# Shaping a minibinder for a DUF2849 protein

The target is a DUF2849 domain-containing protein from Alphaproteobacteria.

Target sequence: MKAITGNRLTDGVVVYLAPDGTWTERLEKARLFEKEEAEAALEAARRRVTEIASVYLIEAEPGGKAAGREALRETIRNAGPTVRPDLGKQAAGPR

Starting binder: SKYRGILNFLFNLQPQVPPGGKESEDLLEETMKKLKLFYKAKGELDEAKRILRRVIRREKDRHIVALAKIIFRYLSQ

Structure prediction before any mutation:
Amino acid sequence: MKAITGNRLTDGVVVYLAPDGTWTERLEKARLFEKEEAEAALEAARRRVTEIASVYLIEAEPGGKAAGREALRETIRNAGPTVRPDLGKQAAGPR
Amino acid sequence: SKYRGILNFLFNLQPQVPPGGKESEDLLEETMKKLKLFYKAKGELDEAKRILRRVIRREKDRHIVALAKIIFRYLSQ
């Protein structure tokens, strides 16, 4: 399945489009799209949002799991860089 | 701190700037346009540029420095 992700302009935090149309920091709360609907949903999200940059599709599965060929990259984005543990949500204590 | 915030933004953006791909270039340009408008509206554009120069001078990650240079140039237009 697919999820929609981007970066919040205020602080760079990685966020995901939730079912209620808000942006969540938690991938497990992201709306999941079937492949067939994902591109239209992406285009709509890009038109609506002015405070989220770099909006794009990722592969994801239920339970907040990044999937597909980019799974490692998106797992790092979700938590923060492994070589800089002082950055990202891991530094802010996403517990 | 604003330095840490900008570093965090650069690290989160870095995976989207691999070599190749028109889509990656379009996303970066869209991001830079939004960022410029965001900082201008807050009256913080000059501060953001100063911080990016510090990143360029002090950070050792080549990809972060390269990205910071690209953004700095765009904000300076």
């Amino acid at each position: 399945m697919k999820a929609i992700t981007g970066n919040r302009l205020t602080d760079g935090v990685v966020v995901y489009l939730a079912p209620d149309g808000t942006w969540t920091e938690r991938l497990e709360k992201a709306r999941l799209f079937e492949k067939e609907e994902a591109e239209a949903a992406l285009e709509a999200a890009r038109r609506r949002v002015t405070e989220i940059a770099s909006v794009y599709l990722i592969e994801a599965e239920p339970g907040g799991k990044a999937a597909g060929r980019e799974a490692l990259r998106e797992t790092i984005r979700n938590a923060g860089p492994t070589v800089r543990p002082d950055l990202g949500k891991q530094a802010a204590g996403p517990r | 701190s604003k330095y840490r915030g900008i570093l965090n933004f650069l690290f989160n953006l870095q995976p989207q700037v691999p070599p190749g791909g028109k889509e990656s270039e379009d996303l970066l340009e869209e991001t830079m346009k939004k960022l410029k408008l965001f900082y201008k509206a807050k009256g913080e554009l000059d501060e953001a540029k100063r911080i990016l120069r510090r990143v360029i001078r002090r950070e050792k990650d080549r990809h972060i420095v390269a990205l910071a240079k690209i953004i700095f140039r765009y904000l300076s237009q």

All structures and binding effects described here come from a prediction model, not from laboratory measurement.

## Trial 1: Lys34Met

What happens when Lys34, in the binder's helix 2, becomes methionine? Predicted affinity is lower than for the template, the best design so far, which remains the starting binder. The mutation keeps a long side chain but removes its positive charge. Neither design is placed reliably on the target, so contacts cannot explain the result.

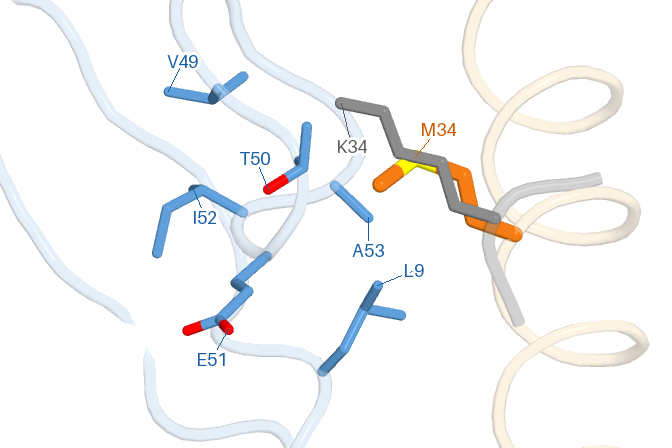
Lys34Met near target Leu9, Val49, Glu51 and Ile52, with the old side chain gray, the new one orange and target residues blue. Throughout, dashed lines are the polar contacts of just the one model drawn; the description keeps to bonds found in a majority of the models.

## Trial 2: Phe9Glu and Gln16Lys

How does the binder fare with Phe9Glu and Gln16Lys in helix 1? The pair is computed to be unfavorable and is dropped. An aromatic ring becomes an acid and a neutral amide becomes a base. With the docking still uncertain, neither mutation can be singled out.

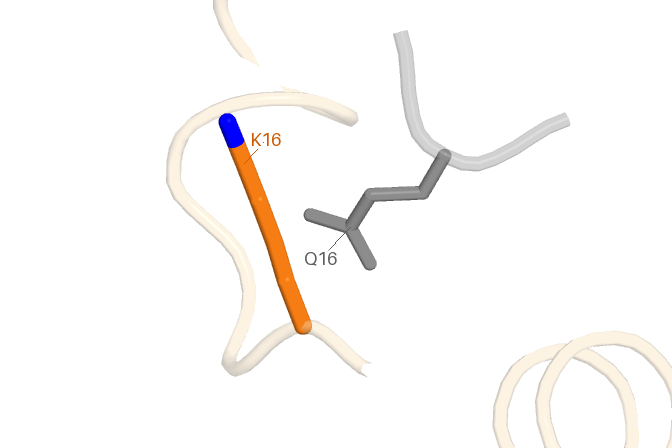
Gln16Lys, with the old binder laid onto the new pose and no target residue near enough to draw.

## Trial 3: Leu27Glu

Does Leu27Glu suit the binder's helix 2? The modelled interaction gets weaker, so leucine stays. Losing a hydrophobic side chain may be the cost, though there is no trustworthy complex in which to check.

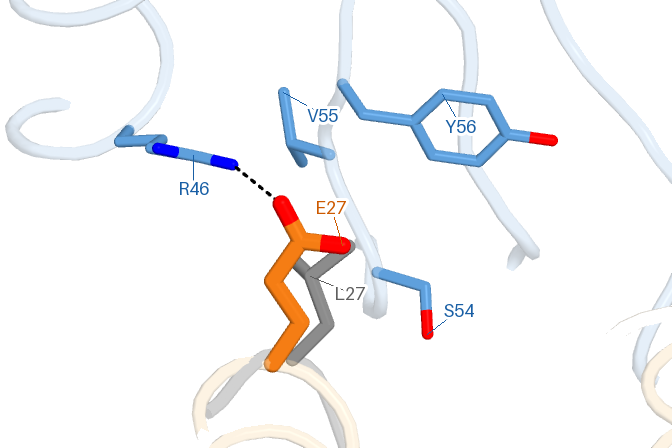
Leu27Glu beside target Arg46, Ser54, Val55 and Tyr56.

## Trial 4: Phe9Asp

What does Phe9Asp do in helix 1? It lowers predicted affinity, and the template stands. The binder's placement remains unresolved, but this single mutation suggests that a short acid is a poor substitute for the large nonpolar ring.

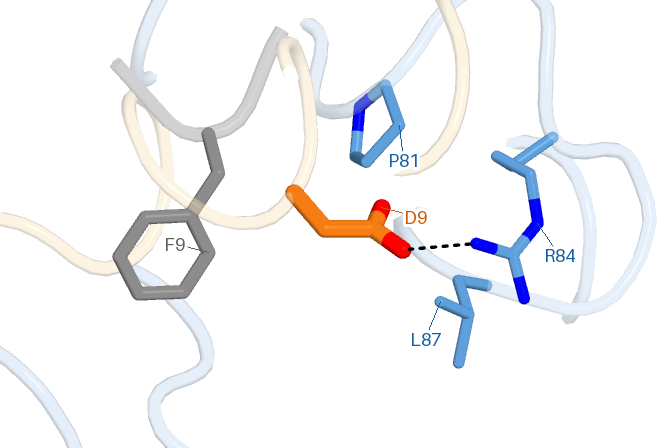
Phe9Asp near target Pro81, Arg84 and Leu87, with the old binder laid onto the new pose.

## Trial 5: Arg4Val and Leu27Tyr

What if Arg4Val in helix 1 accompanies Leu27Tyr in helix 2? The combination is computed to be unfavorable and is set aside. One mutation removes a charge and the other adds aromatic bulk. No dependable binding geometry shows which matters.

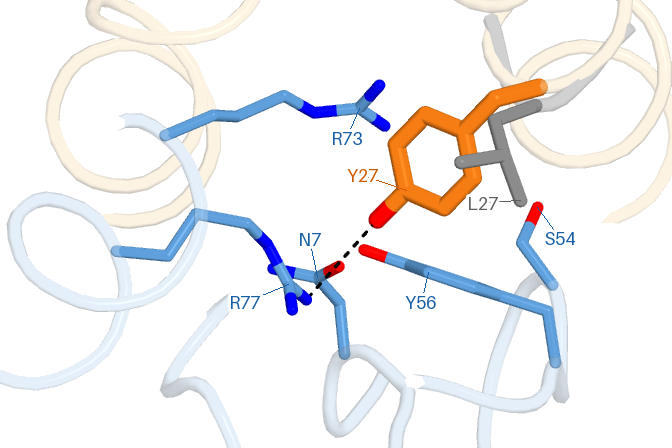
Leu27Tyr near target Asn7, Ser54, Tyr56, Arg73 and Arg77, with the old binder laid onto the new pose.

## Trial 6: Asn8Glu and Phe38Ile

How do Asn8Glu in helix 1 and Phe38Ile in helix 2 act together? They weaken the modelled interaction, and neither is kept. An amide becomes a longer acid while a ring becomes a branched chain, but the docking is too uncertain to explain the loss.

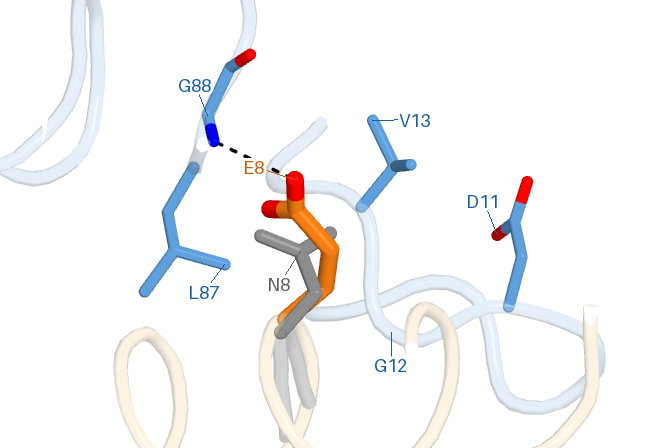
Asn8Glu beside target Asp11, Gly12, Val13, Leu87 and Gly88.

## Trial 7: Phe38Ile

And Phe38Ile alone? Predicted affinity is again lower than the template's, so the binder retains Phe38. Isoleucine is hydrophobic too, which suggests that size or shape matters here, although reliable contacts are lacking.

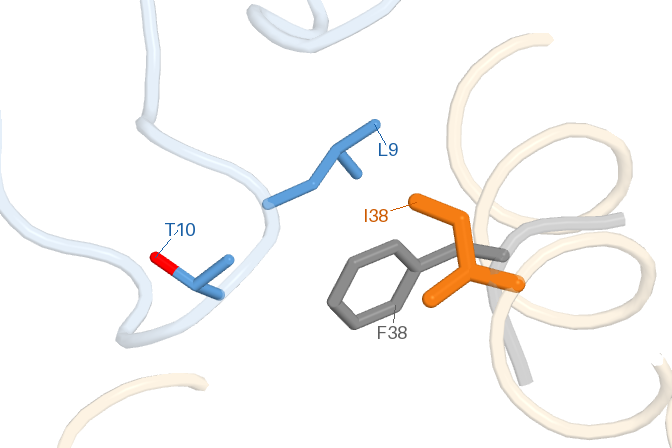
Phe38Ile beside target Leu9 and Thr10.

## Trial 8: Phe11Tyr

What comes of adding a hydroxyl to helix 1 through Phe11Tyr? The modelled interaction gets far stronger, and this variant becomes the template.

The binder now takes a well-defined position, with Tyr11 resting against Pro81, Arg84 and Leu87 in a target loop. A ring with a polar tip plausibly suits this mix of nonpolar and charged neighbors. No hydrogen bond from the hydroxyl is identified, however, so the size of the gain is not fully explained.

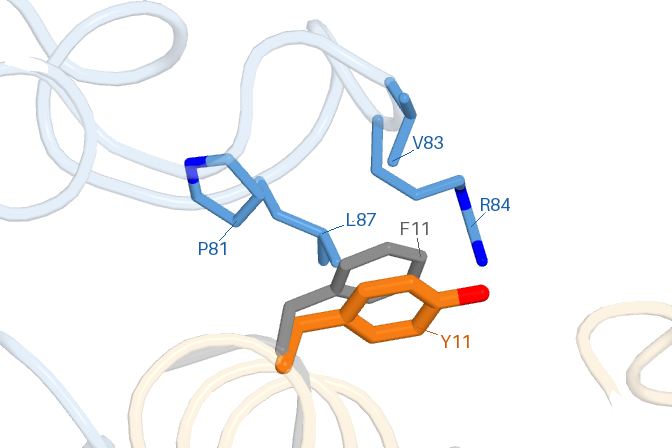
Phe11Tyr beside target Pro81, Val83, Arg84 and Leu87.

## Trial 9: Asn8His and Leu27Gln

How does this template respond to Asn8His in helix 1 and Leu27Gln in helix 2? Predicted affinity falls, and both are discarded.

Binder Asn8 hydrogen-bonds to the backbone of target Asp11 and Gly88, bridging separate loops, whereas His8 only lies against target Asp11 and Leu87. Binder position 27 moves from target Ser54 to Tyr56. The whole binder shifts, gaining contacts through its Asn12 while losing some through Arg4, Leu7 and Phe9. The broken bridge is a plausible cause, but the mutations are not separated.

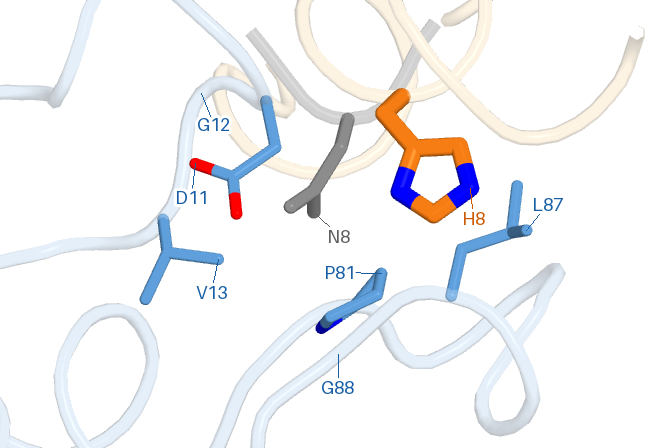
Asn8His beside target Asp11, Gly12, Leu87 and Gly88.

## Trial 10: Leu27Asn

Does a small amide, Leu27Asn, suit helix 2? It is computed to be unfavorable, leaving the template unchanged. Leucine sits against target Ser54, while asparagine merely grazes target Arg46. Together with Leu27Glu, this suggests that nonpolar packing serves the position better than a polar group does.

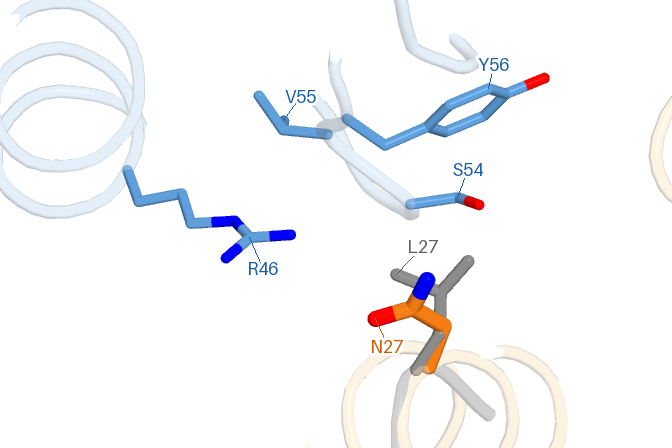
Leu27Asn beside target Arg46, Ser54, Val55 and Tyr56.

## Trial 11: Gly5Asn

Does the same amide suit helix 1, as Gly5Asn? Predicted affinity is higher, and the mutation joins the template.

Glycine only brushes target Asp11 and Gly12. Asparagine reaches target Thr10 and Asp11 and hydrogen-bonds to the Thr10 backbone, probably securing the helix to this loop. Elsewhere, binder Leu27 gains contact with target Tyr56, while binder Asn8 loses its packing against target Gly12.

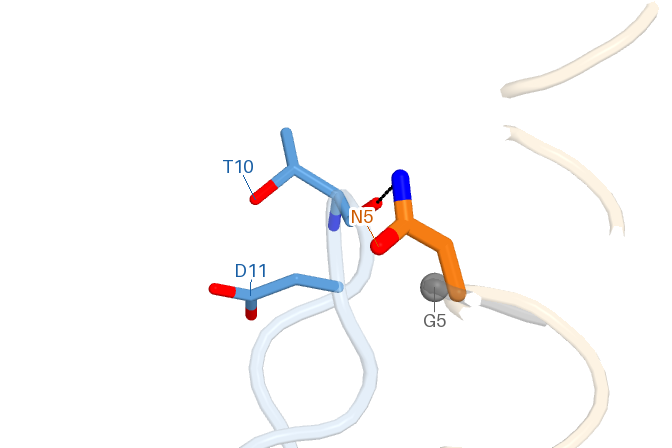
Gly5Asn beside target Thr10 and Asp11.

## Trial 12: Tyr11Gln

What follows from Tyr11Gln in helix 1? The modelled interaction gets far weaker, so tyrosine stays. Its ring nestles among target Pro81, Val83, Arg84 and Leu87, and with glutamine the binder no longer docks reliably. Since phenylalanine also fares poorly, the site appears to need both the ring and its hydroxyl.

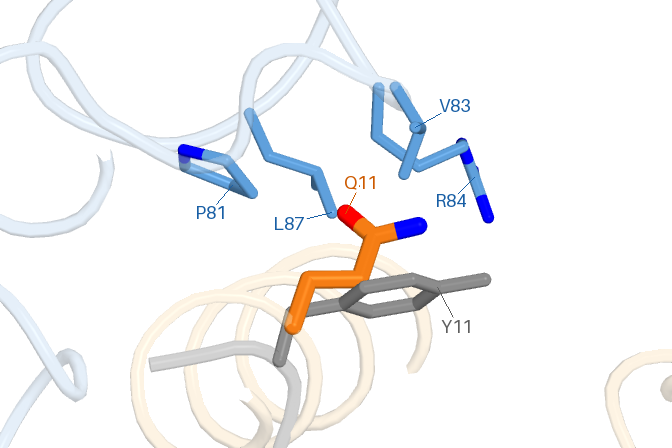
Tyr11Gln near target Pro81, Val83, Arg84 and Leu87, with the variant laid onto the earlier design's pose.

## Trial 13: Gln16Thr

What is the effect of shortening a helix 1 side chain with Gln16Thr? Predicted affinity is essentially unchanged, and the template keeps glutamine. A hydrogen bond to target Ser54 gives way to packing against target Tyr56, apparently an even trade.

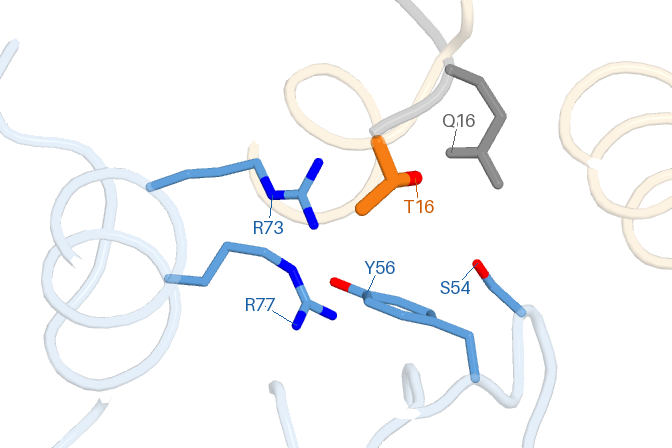
Gln16Thr beside target Ser54, Tyr56, Arg73 and Arg77.

## Trial 14: Asn12Trp

How does helix 1 take a large ring, through Asn12Trp? The mutation is computed to be strongly unfavorable and is dropped.

Binder Asn12 hydrogen-bonds to the backbone of target Gly12, touches target Val14, and bonds to target Arg77 through its own backbone. Tryptophan instead hydrogen-bonds to target Asn7 and lies against it and target Ala53 and Ser54. The bond from binder Asn5 to target Thr10 also disappears. The new contacts seem not to repay the disrupted backbone bonds.

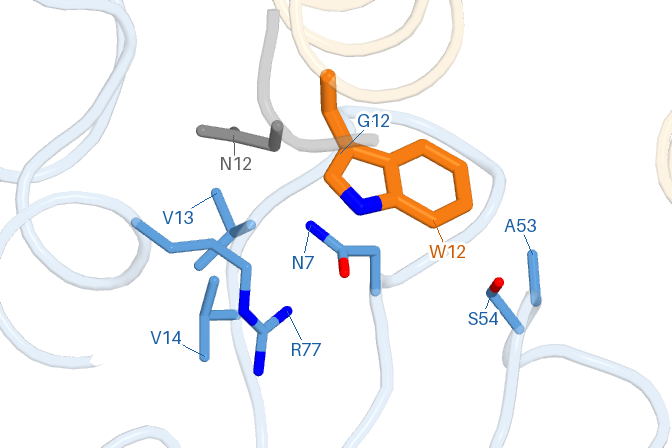
Asn12Trp among target Asn7, Gly12, Val14, Ala53, Ser54 and Arg77.

## Trial 15: Asn12Phe

What about a smaller ring there, Asn12Phe? Predicted affinity is much lower than the template's, so Asn12 remains.

Phenylalanine preserves the contact with target Val14 and the backbone bond to target Arg77, and also reaches target Gly80, Pro81 and Gly88. Like tryptophan, though, it loses the hydrogen bond to target Gly12. That shared loss suggests a well-placed amide is worth more here than broader packing.

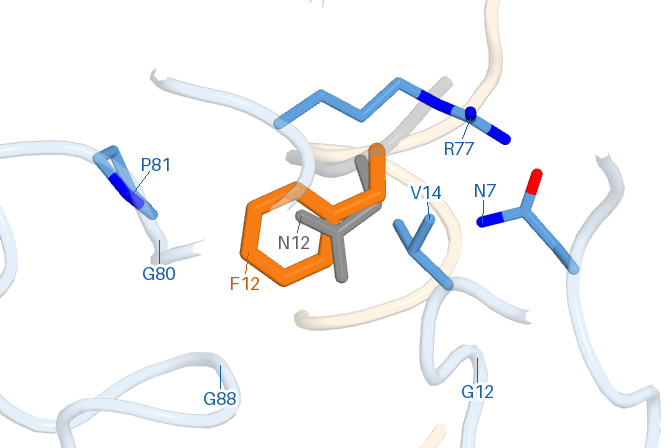
Asn12Phe among target Gly12, Val14, Arg77, Gly80, Pro81 and Gly88.

## Trial 16: Pro15Lys and Glu59Asp

What do Pro15Lys in helix 1 and Glu59Asp in a binder loop do together? They greatly weaken the modelled interaction, and neither is adopted.

Proline rests against target Arg73 and Arg77, while lysine only skims these and nearby residues. Aspartate maintains the salt bridge to target Arg84, but binder Asn12 loses its backbone bond to target Arg77. A positive charge beside the arginines may be responsible, although the shorter acid could contribute too.

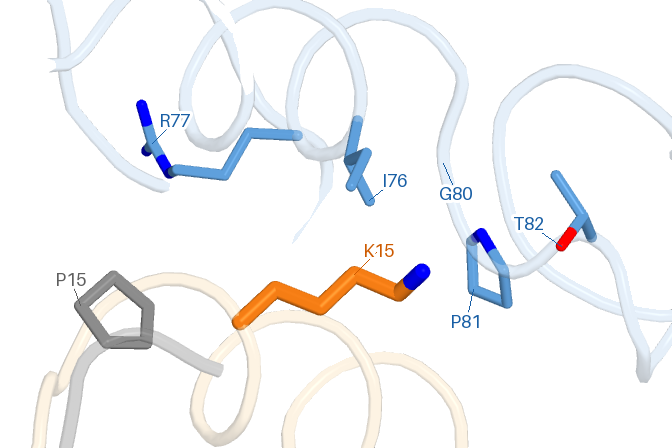
Pro15Lys near target Ile76, Arg77, Gly80, Pro81 and Thr82, with the old binder laid onto the new pose.

## Trial 17: Gln16Thr and Leu35Met

What if Gln16Thr in helix 1 is paired with Leu35Met in helix 2? The pair is computed to be favorable, and both enter the template.

Thr16 exchanges the hydrogen bond to target Ser54 for packing against target Tyr56 and Arg73. Met35 contacts target Leu9, as leucine does. Binder Asn8, Thr31 and Phe38 gain packing against target Gly12, Ser54 and Glu51, respectively, while binder Lys34 loses a bond to the backbone of target Ile52. Because Gln16Thr alone is neutral, the gain points to Leu35Met, by itself or in combination. Its flexible chain may let the helices settle more closely.

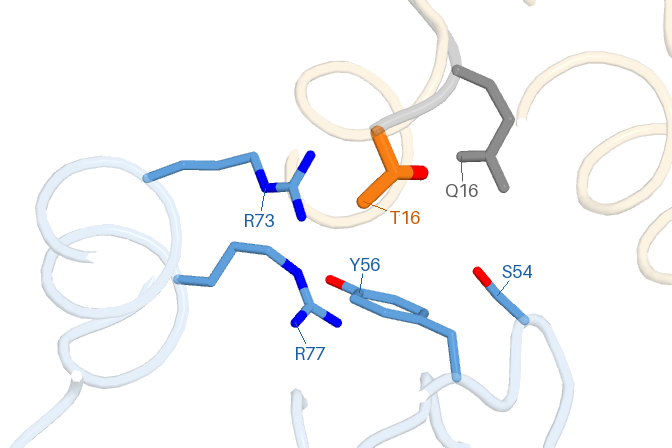
Gln16Thr beside target Ser54, Tyr56, Arg73 and Arg77.

## Trial 18: Leu27Tyr and Glu59Ile

How do Leu27Tyr in helix 2 and Glu59Ile in the binder loop fare? Predicted affinity drops, so the template holds.

Tyrosine keeps the packing against target Ser54 and Tyr56 and bonds to the Ser54 backbone, while binder Thr31 switches from that backbone to the serine's side chain. Isoleucine cannot form glutamate's salt bridge and scarcely reaches target Arg84. The lost charge pair may outweigh the new bond, but neither mutation is tested alone.

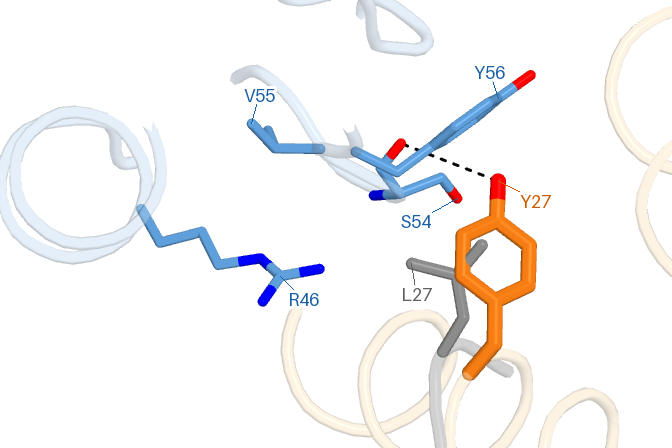
Leu27Tyr beside target Arg46, Ser54, Val55 and Tyr56.

## Trial 19: Phe9Ser

What does Phe9Ser change in helix 1? The modelled interaction gets weaker, and phenylalanine is retained. Its ring covers target Asn7, Leu9, Gly12 and Ala53, whereas serine makes only glancing contact with target Asn7, Arg8, Asp11 and Gly12. New contacts from binder Leu13 and Lys34 apparently cannot make up for the missing bulk, a reading that also fits Phe9Asp.

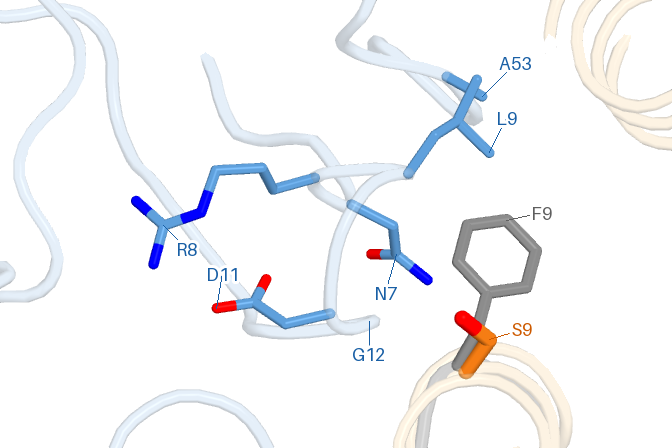
Phe9Ser beside target Asn7, Arg8, Leu9, Asp11, Gly12 and Ala53.

## The best design

The best design comes from trial 17 and carries Gly5Asn, Phe11Tyr, Gln16Thr and Leu35Met. Its predicted affinity is far higher than the starting binder's, and its interface is modelled with confidence.

Final binder: SKYRNILNFLYNLQPTVPPGGKESEDLLEETMKKMKLFYKAKGELDEAKRILRRVIRREKDRHIVALAKIIFRYLSQ

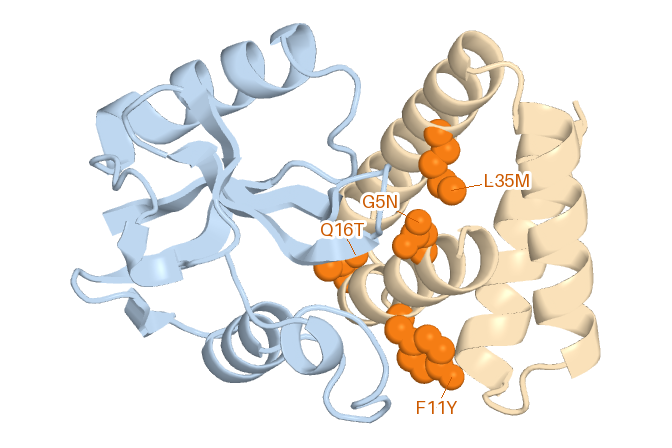
The final complex, with the target pale blue, the binder pale orange and side chains that differ from the start as orange spheres.

## What this target wants

The predictions most strongly favor tyrosine at binder position 11, against the target loop spanning Pro81 to Leu87, and asparagine at position 12. Asparagines at binder positions 5, 8 and 12 together hydrogen-bond to the backbone of target Thr10, Asp11, Gly12 and Gly88.

Around these bonds, the predictions favor nonpolar packing: binder Phe9, Met35 and Phe38 around target Leu9, and binder Leu27 against target Ser54 and Tyr56. Binder Pro15 beside target Arg73 and an acid at position 59 facing target Arg84 also appear useful, though that evidence comes from paired mutations. Binder position 16 accepts glutamine or threonine.

The predictions argue against phenylalanine or glutamine at binder position 11, aromatic rings at 12, small or acidic residues at 9, acids or amides at 27, methionine in place of Lys34, and isoleucine in place of Phe38.